Researcher: The target is a CBS domain-containing protein, with this sequence: MSVEYKHTILVKHVMRKVSPVCESDTLRDVALYMIKEAAPVIAVVENEIVKGVIYIQDLIDPFIPDYFNYLSDFRFVKTFGYLDSEVFSGYFKSLFLAHDIMREQFDYVEPEDSILKAMFYMHRKNITGIVVIEDGKYKGIVSRFDLIGRLYGTDTD

The starting design is this minibinder: PSREEVKQFVYKLKKNQLNMTNFLKNNVEEFKKDPELAKEFRKIVKKILKEIKEKGKKYYDDLTKREKRRLKRVEELLEEAIEALS

Folding the sequences together gives this model.
């Protein structure tokens, strides 16, 4: 009698459980939490329902001036000006909430999916992590680090 | 207007409040060193102000009191920037 082994790598084999954030959390607190957890993506959850996601690259967008959208007409712009640390570190640190920047349309994978699906979305969308959702409920995240650790065989567990 | 459209507009107001406050504090004189850049940038700021005023009228009844105050503040910042670049 032979035993067949599954050698396929599924999302559940690489995913991490990182606690989600709420829509009303300040963007500053979200950013610090994502840094602490080394989380390139975070789920925004209300009443166990995933309302949106925030990617770490999205945390720059509040600092992108609206007028950048028009500078493509000025290919020879010689100055971009300066950012003042007092303006950004003081008065405005609580101006933005997770709700303000969260993406309400987002790709996700399920625990039973192949990691190739996670890799496809990361590649196609140029993102470094993806949320894991099953039956509308948040389950965790997969980061590029999680994938690399498994693909190169560094996972001793 | 949809909830998503109002949300995007409020976010645009928050971005402009932050970035135009920074611009007025730090960048007016730097941009004025290049008069052609200052002139073209002034046109850009006028375009942004026009868009904000138009959407402000469209969404006004859907804004909270705090959001209406932010709208007024953002319009003032943009107008100040236009004048400073004159």
């Amino acid at each position: 009698m032979s035993v067949e082994y599954k050698h396929t790598i599924l999302v559940k084999h690489v995913m991490r459980k990182v606690s989600p954030v709420c829509e009303s959390d300040t963007l500053r607190d979200v950013a610090l939490y994502m840094i602490k957890e080394a989380a390139p993506v975070i789920a925004v959850v209300e009443n166990e329902i995933v309302k949106g996601v925030i990617y770490i690259q999205d945390l720059i967008d509040p600092f992108i001036p609206d007028y950048f959208n028009y500078l493509s007409d000025f290919r020879f712009v010689k100055t971009f000006g300066y950012l003042d640390s007092e303006v950004f570190s003081g008065y405005f640190k609580s101006l933005f909430l997770a709700h303000d920047i969260m993406r309400e349309q987002f790709d996700y994978v399920e625990p039973e999916d192949s990691i190739l699906k996670a890799m496809f979305y990361m590649h196609r969308k140029n993102i470094t992590g993806i949320v894991v959702i099953e039956d509308g409920k948040y389950k965790g995240i997969v980061s590029r680090f999680d994938l690399i650790g498994r693909l190169y065989g560094t996972d001793t567990d | 207007p949809s909830r998503e459209e109002v949300k995007q507009f409020v976010y645009k107001l928050k971005k402009n409040q932050l970035n135009m406050t920074n611009f007025l504090k730090n960048n007016v004189e730097e941009f004025k060193k290049d008069p052609e850049l200052a002139k073209e940038f002034r046109k850009i700021v006028k375009k942004i102000l026009k868009e904000i005023k138009e959407k402000g009228k469209k969404y006004y009844d859907d804004l909270t009191k705090r959001e209406k105050r932010r709208l007024k503040r953002v319009e003032e910042l943009l107008e100040e920037a236009i004048e400073a670049l004159s």

Modeller: All structures and binding outcomes discussed here are computed predictions, not measurements.

Researcher: The first step is Lys12 to Arg, in the binder's first helix, where the lysine forms a salt bridge with target Asp66. How does that alter the interaction?

Modeller: It is predicted to be enhanced, making this the best design so far. Arginine keeps the salt bridge, lies against Asp66 and hydrogen-bonds to target Tyr70, while binder Asn16 also settles against Asp66. The broad guanidinium group probably lets one side chain serve both partners.

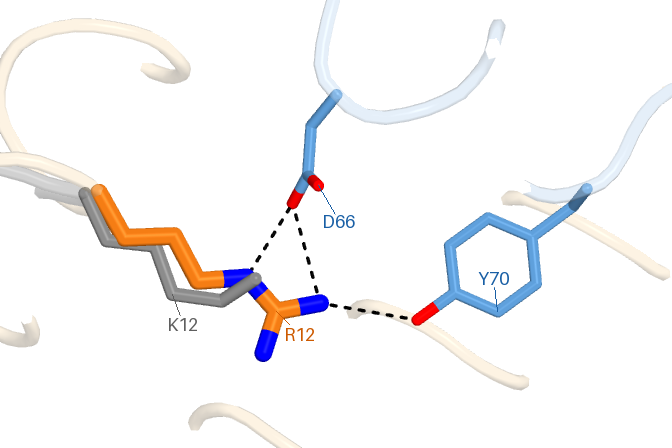
Lys12 to Arg beside Asp66 and Tyr70, with the old side chain gray, the new one orange and target residues blue. These views use one predicted model apiece and draw its polar contacts as dashes; the text counts only contacts that most of the models share.

Researcher: Suppose someone swaps in Asn26 to Asp and Arg73 to Phe. Binder Asn26 touches and hydrogen-bonds to target Asp84, while Arg73, in the third helix, has no steady target contact. Is that an upgrade?

Modeller: More of a wash in the prediction, so neither is kept. Asp26 loses the hydrogen bond and puts like charges together, and Phe73 finds no steady partner. The contacts don't explain why that repulsion is tolerated.

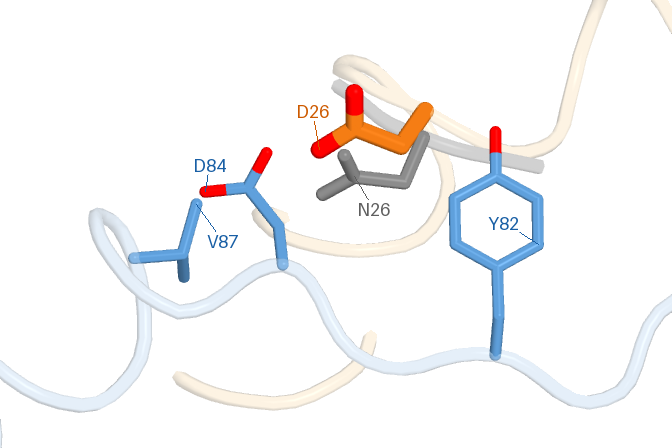
Asn26 to Asp, with target Tyr82, Asp84 and Val87.

Researcher: Binder Lys15 forms a salt bridge with target Asp61, hydrogen-bonds to the backbone of Asp61 and Ile64, and lies against Pro62 and Phe96. Is Lys15 to Val worth keeping?

Modeller: No, predicted binding declines. Valine still touches Pro62 and Phe96 but cannot make the polar bonds. Binder Arg12 picks up a salt bridge to Asp61, apparently without making up the loss.

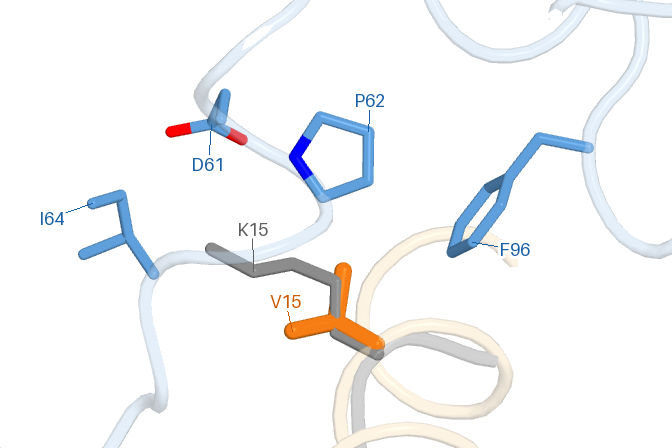
Lys15 to Val, with target Asp61, Pro62, Ile64 and Phe96.

Researcher: Take Lys7 to Arg with Asn19 to His, both in the first helix. Lys7 touches target His99 and Asp100, bonds to the His99 backbone and pairs with Glu104. Asn19 bonds to the backbone of target Pro62 and touches Pro65. What happens to the interaction?

Modeller: It is enhanced in the model, and both substitutions join Arg12 in the best design so far. Arg7 gives up Asp100 but keeps its other partners and adds a hydrogen bond to the backbone of target Met102. His19 keeps its contacts, and its ring also meets target Phe63 and Ile64. Either the extra bond or the wider packing could be responsible.

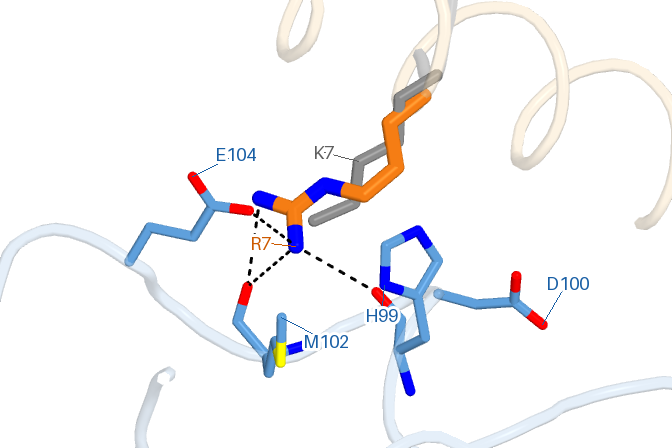
Lys7 to Arg, with target His99, Asp100, Met102 and Glu104.

Researcher: Would Asn26 to Tyr with Val28 to Ile be an upgrade? Binder Asn26 bonds to target Asp84, and Val28 has no steady contact.

Modeller: No, a predicted wash, and both are dropped. Tyr26 keeps the bond and adds contact with target Tyr82, while Ile28 stays out of the interface. Binder Glu30 loses Tyr82 and Arg7 loses its His99 hydrogen bond, so gains and losses may cancel.

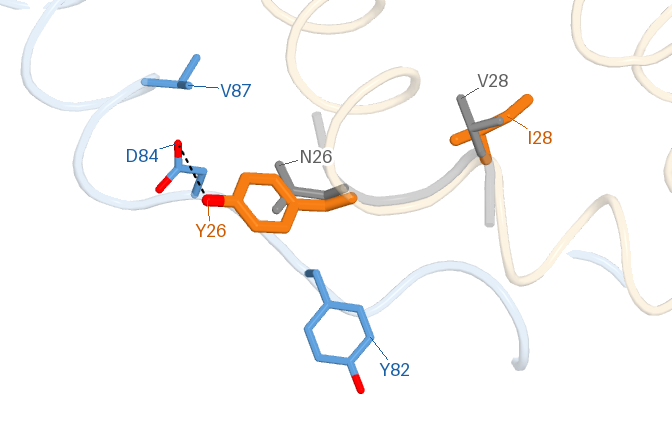
Asn26 to Tyr and Val28 to Ile, with target Tyr82, Asp84 and Val87.

Researcher: Near the binder's N-terminus, Arg3 has a salt bridge with target Glu104 in the best design so far. Is Arg3 to Lys worth adopting?

Modeller: Not especially, as computed binding barely changes. Lysine makes no steady contact, which suggests this bridge contributes little.

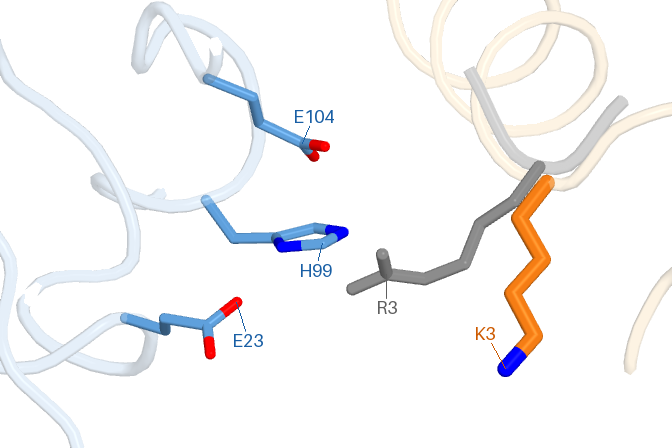
Arg3 to Lys, with target Glu23, His99 and Glu104.

Researcher: In the binder's second helix, Leu37 rests against target Thr79. How does Leu37 to Asn affect the interaction?

Modeller: The prediction leaves it about the same, so leucine stays. The polar asparagine only grazes target Phe76 and Thr79, so a hydrophobic contact here seems dispensable.

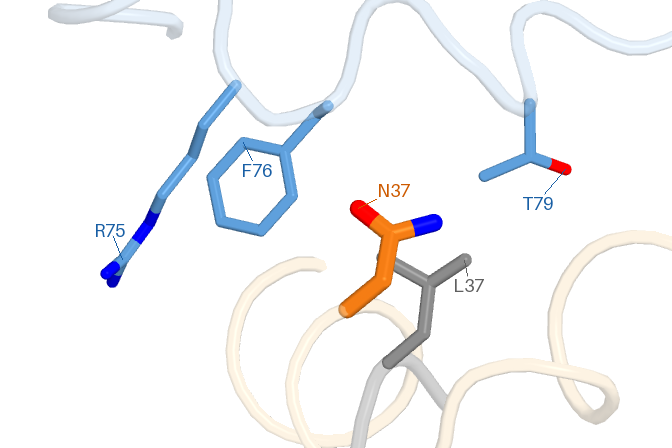
Leu37 to Asn, with target Arg75, Phe76 and Thr79.

Researcher: Binder Lys14 lies along target Leu95, Phe96 and Asp100, bonding to the Leu95 backbone and forming a salt bridge with Asp100. Would Lys14 to Arg be an upgrade?

Modeller: No, a predicted downgrade. Arginine keeps the salt bridge but loses the backbone bond, and neither it nor binder Tyr11 sits snugly against Asp100 any longer. Charge alone seems insufficient, and lysine's compact tip probably fits better.

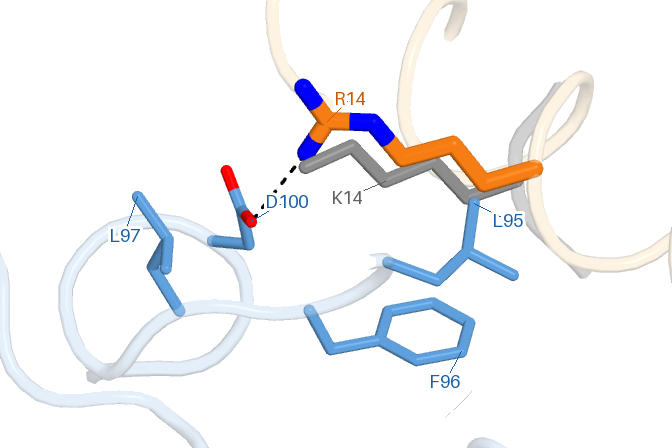
Lys14 to Arg, with target Leu95, Phe96, Leu97 and Asp100.

Researcher: What about Lys15 to Tyr, replacing the lysine that bonds to target Asp61 and Ile64? Is it worth keeping?

Modeller: No, predicted binding declines sharply. The model finds no reliable placement for the binder, so there are no new contacts to interpret. A bulky, uncharged ring is plausibly a poor match for a site lined with oxygens.

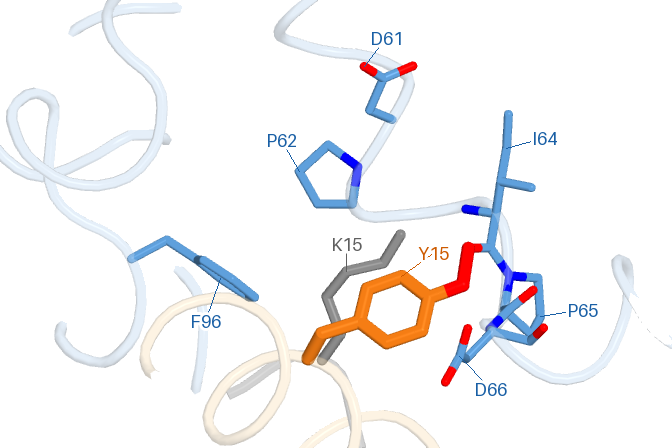
Lys15 to Tyr, with target Asp61, Pro62, Ile64, Pro65, Asp66 and Phe96.

Researcher: Arg3 to Glu reverses the charge of a binder residue paired with target Glu104. How does the interaction respond?

Modeller: It is essentially unaltered in the model, and arginine stays. Glu3 has no steady contact, perhaps because a side chain near the helix end can turn toward solvent.

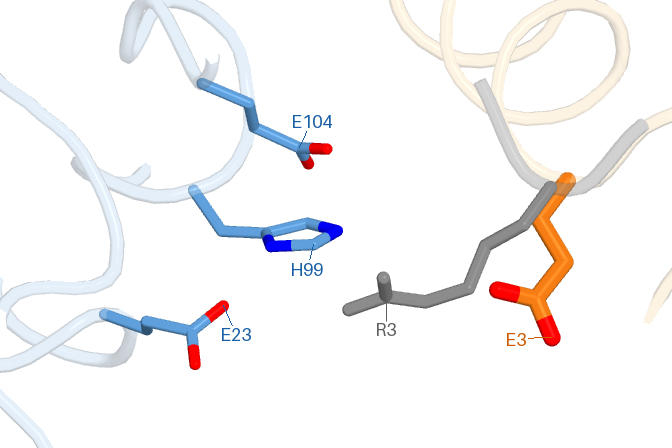
Arg3 to Glu, with target Glu23, His99 and Glu104.

Researcher: Suppose Asn22 to Leu comes with Leu37 to Lys. Binder Asn22 bonds to the backbone of target Tyr82 and Asp84 and touches Leu83, while Leu37 touches Thr79. An upgrade?

Modeller: A predicted wash, so neither is carried forward. Leu22 loses those bonds and just brushes target Val87, and binder Lys25 loses Asp84. Meanwhile Lys37 and binder Phe31 meet target Phe76, and binder Asn27 meets Phe80. The new packing may compensate, though the substitutions' effects can't be separated.

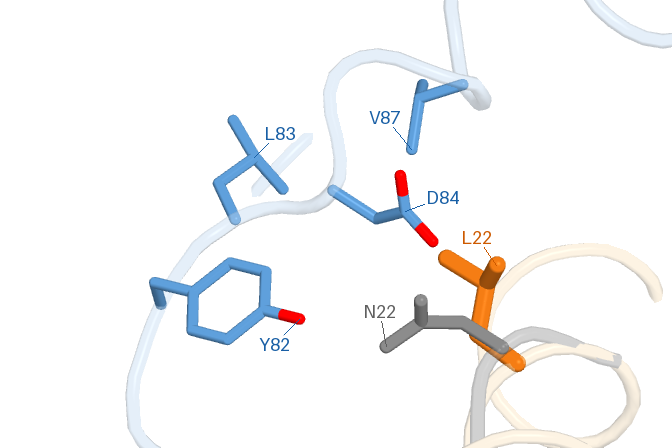
Asn22 to Leu, with target Tyr82, Leu83, Asp84 and Val87.

Researcher: Would Lys15 to Ile be worth adopting, given the lysine's bonds to target Asp61 and Ile64 and its contact with Pro62 and Phe96?

Modeller: No, modelled binding declines. Like valine, isoleucine keeps only the nonpolar contacts. Binder Arg12 again pairs with Asp61, this time losing its bond to target Tyr70. The missing amine is the likely problem.

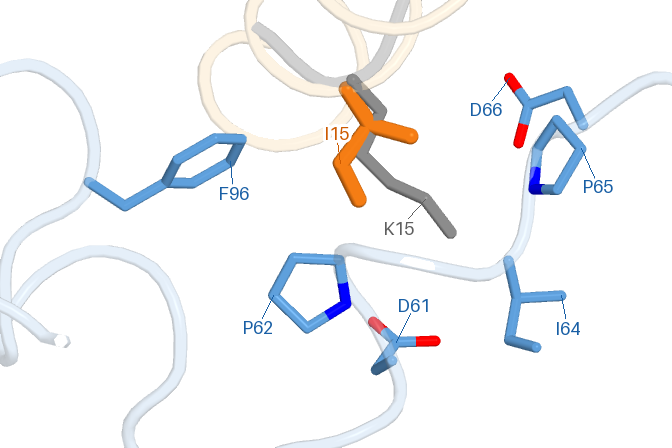
Lys15 to Ile, with target Asp61, Pro62, Ile64, Pro65, Asp66 and Phe96.

Researcher: How does Lys15 to Phe alter the interaction, with that same lysine spanning target Asp61 and Phe96?

Modeller: It is predicted to be greatly diminished. The ring touches target Pro62, Phe63 and Phe96, but the polar bonds vanish, as does the bond from binder Arg12 to target Tyr70. Both aromatics fare worse than valine or isoleucine, suggesting that bulk compounds the loss of the amine.

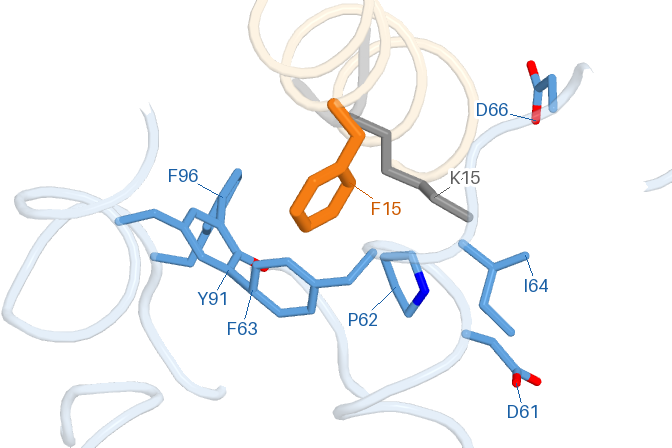
Lys15 to Phe, with target Asp61, Pro62, Phe63, Ile64, Asp66, Tyr91 and Phe96.

Researcher: Binder Tyr11, in the first helix, hydrogen-bonds to target Asp61 and nestles against Pro62, Phe96, Asp100 and Ile101. Would Tyr11 to Glu be an upgrade?

Modeller: No, a large predicted downgrade. Glutamate loses those contacts and puts a negative charge beside Asp61, and binder Leu18 also loses Phe96. Lost packing and repulsion probably both contribute.

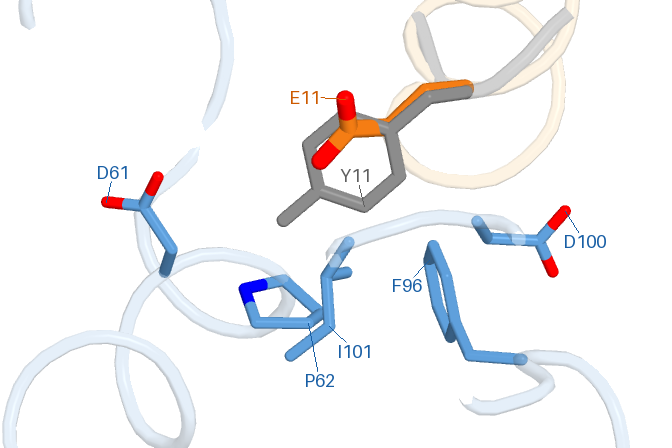
Tyr11 to Glu, with target Asp61, Pro62, Phe96, Asp100 and Ile101.

Researcher: Binder Glu4, early in the first helix, sits near the like charge of target Glu104. Is Glu4 to Asp worth keeping?

Modeller: Not especially, since predicted binding barely moves. Aspartate is shorter but still near Glu104, so any repulsion presumably remains.

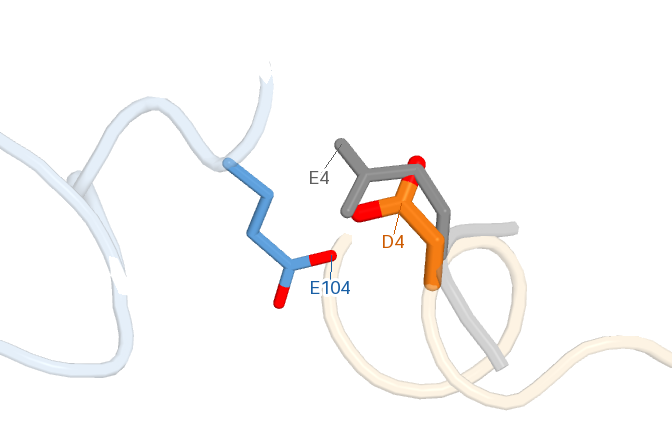
Glu4 to Asp, with target Glu104.

Researcher: Consider Tyr11 to His with Glu36 to Gln. Tyr11 bonds to target Asp61 and fills the space by Pro62, Phe96, Asp100 and Ile101. Glu36, in the second helix, has no steady contact. How does the interaction change?

Modeller: It is diminished in the prediction, so both are dropped. His11 keeps the hydrogen bond but no longer reaches Pro62 or Ile101, while Gln36 touches target Phe76. The smaller ring is a plausible cause, though this pair doesn't isolate it.

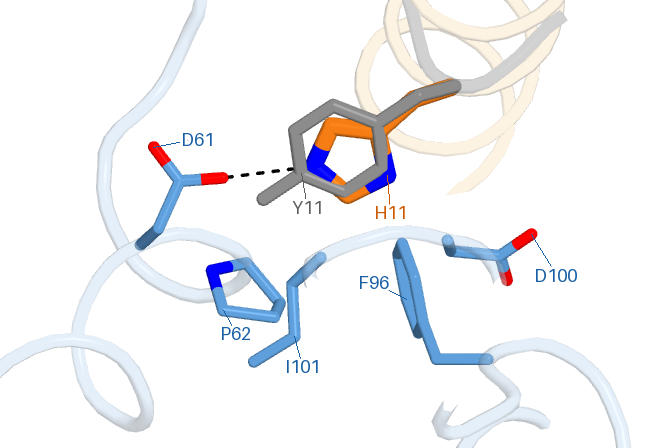
Tyr11 to His, with target Asp61, Pro62, Phe96, Asp100 and Ile101.

Researcher: Suppose Arg3 to Asn replaces the arginine paired with target Glu104. An upgrade?

Modeller: No, a computed wash, and it isn't kept. Asparagine has no steady contact. Positive, negative and neutral replacements fare alike, so this position seems to matter little.

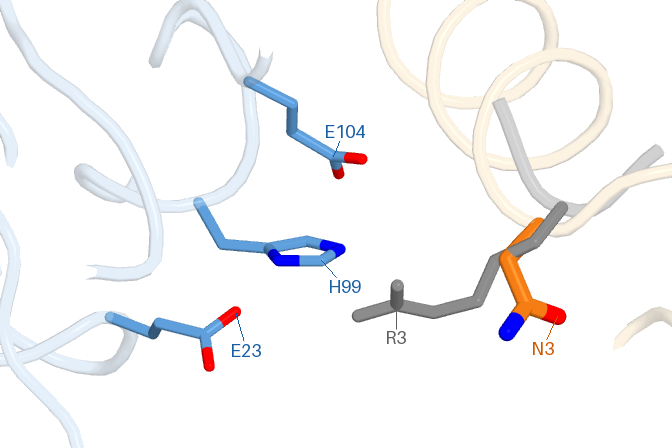
Arg3 to Asn, with target Glu23, His99 and Glu104.

Researcher: Is Lys14 to Phe worth adopting, in place of the lysine bonded to target Asp100 and the Leu95 backbone?

Modeller: No, predicted binding declines. Phenylalanine settles among target Tyr91, Phe92 and Phe96 but loses both polar bonds, and binder Tyr11 loses Asp100. Arginine also lost the backbone bond, which suggests that lysine's particular fit matters more than added aromatic contact.

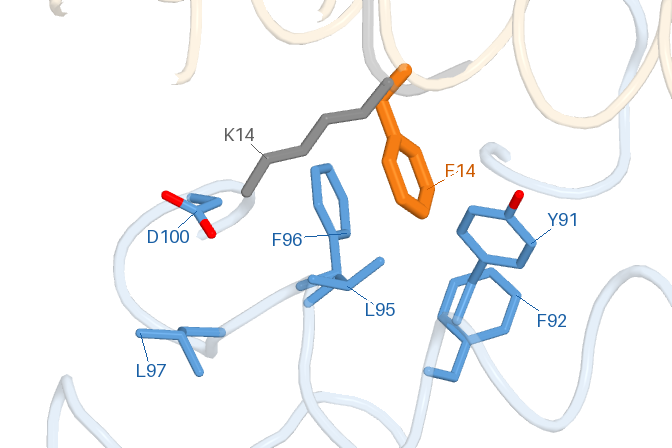
Lys14 to Phe, with target Tyr91, Phe92, Leu95, Phe96, Leu97 and Asp100.

Researcher: Which design is best overall?

Modeller: The one carrying Lys7 to Arg, Lys12 to Arg and Asn19 to His. It is predicted to bind better than the start, with a confidently modelled interface. Its sequence is: PSREEVRQFVYRLKKNQLHMTNFLKNNVEEFKKDPELAKEFRKIVKKILKEIKEKGKKYYDDLTKREKRRLKRVEELLEEAIEALS

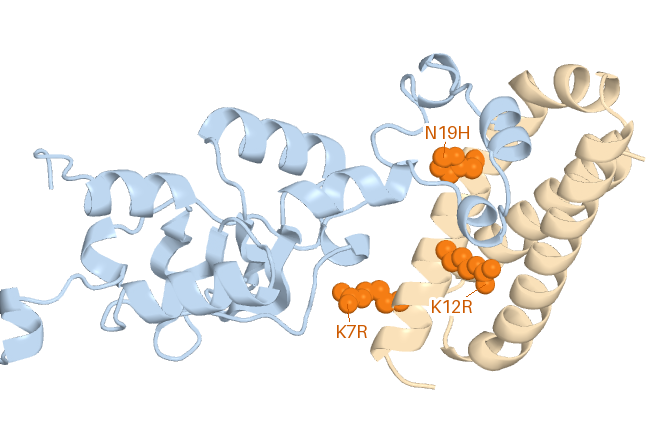
The whole final complex, with the target pale blue, the binder pale orange and side chains that differ from the start as orange spheres.

Researcher: What does this target want from a binder?

Modeller: The predictions favor a first helix that meets the target's acidic side chains and backbone oxygens with well-fitted hydrogen-bond donors. That means lysine at binder position 15 for target Asp61 and Ile64, lysine at 14 for Asp100 and Leu95, and tyrosine at 11 to bond with Asp61 while covering Pro62, Phe96 and Ile101. Arginine is favored at 12, reaching target Asp66 and Tyr70, and Arg7 and His19 are favored as a pair.

Binder Leu18 meets target Phe88, Phe92 and Phe96, and the second helix's Phe41, Ile44 and Ile48 cover target Tyr67, though no step tests these. Binder positions 3 and 37 look tolerant, as does 26, which was only changed in pairs.

The predictions argue against hydrophobic residues at 15, aromatics above all, against arginine or phenylalanine at 14, and against an acid and possibly a smaller ring at 11. At these positions, extra nonpolar contact does not appear to replace a well-placed polar bond.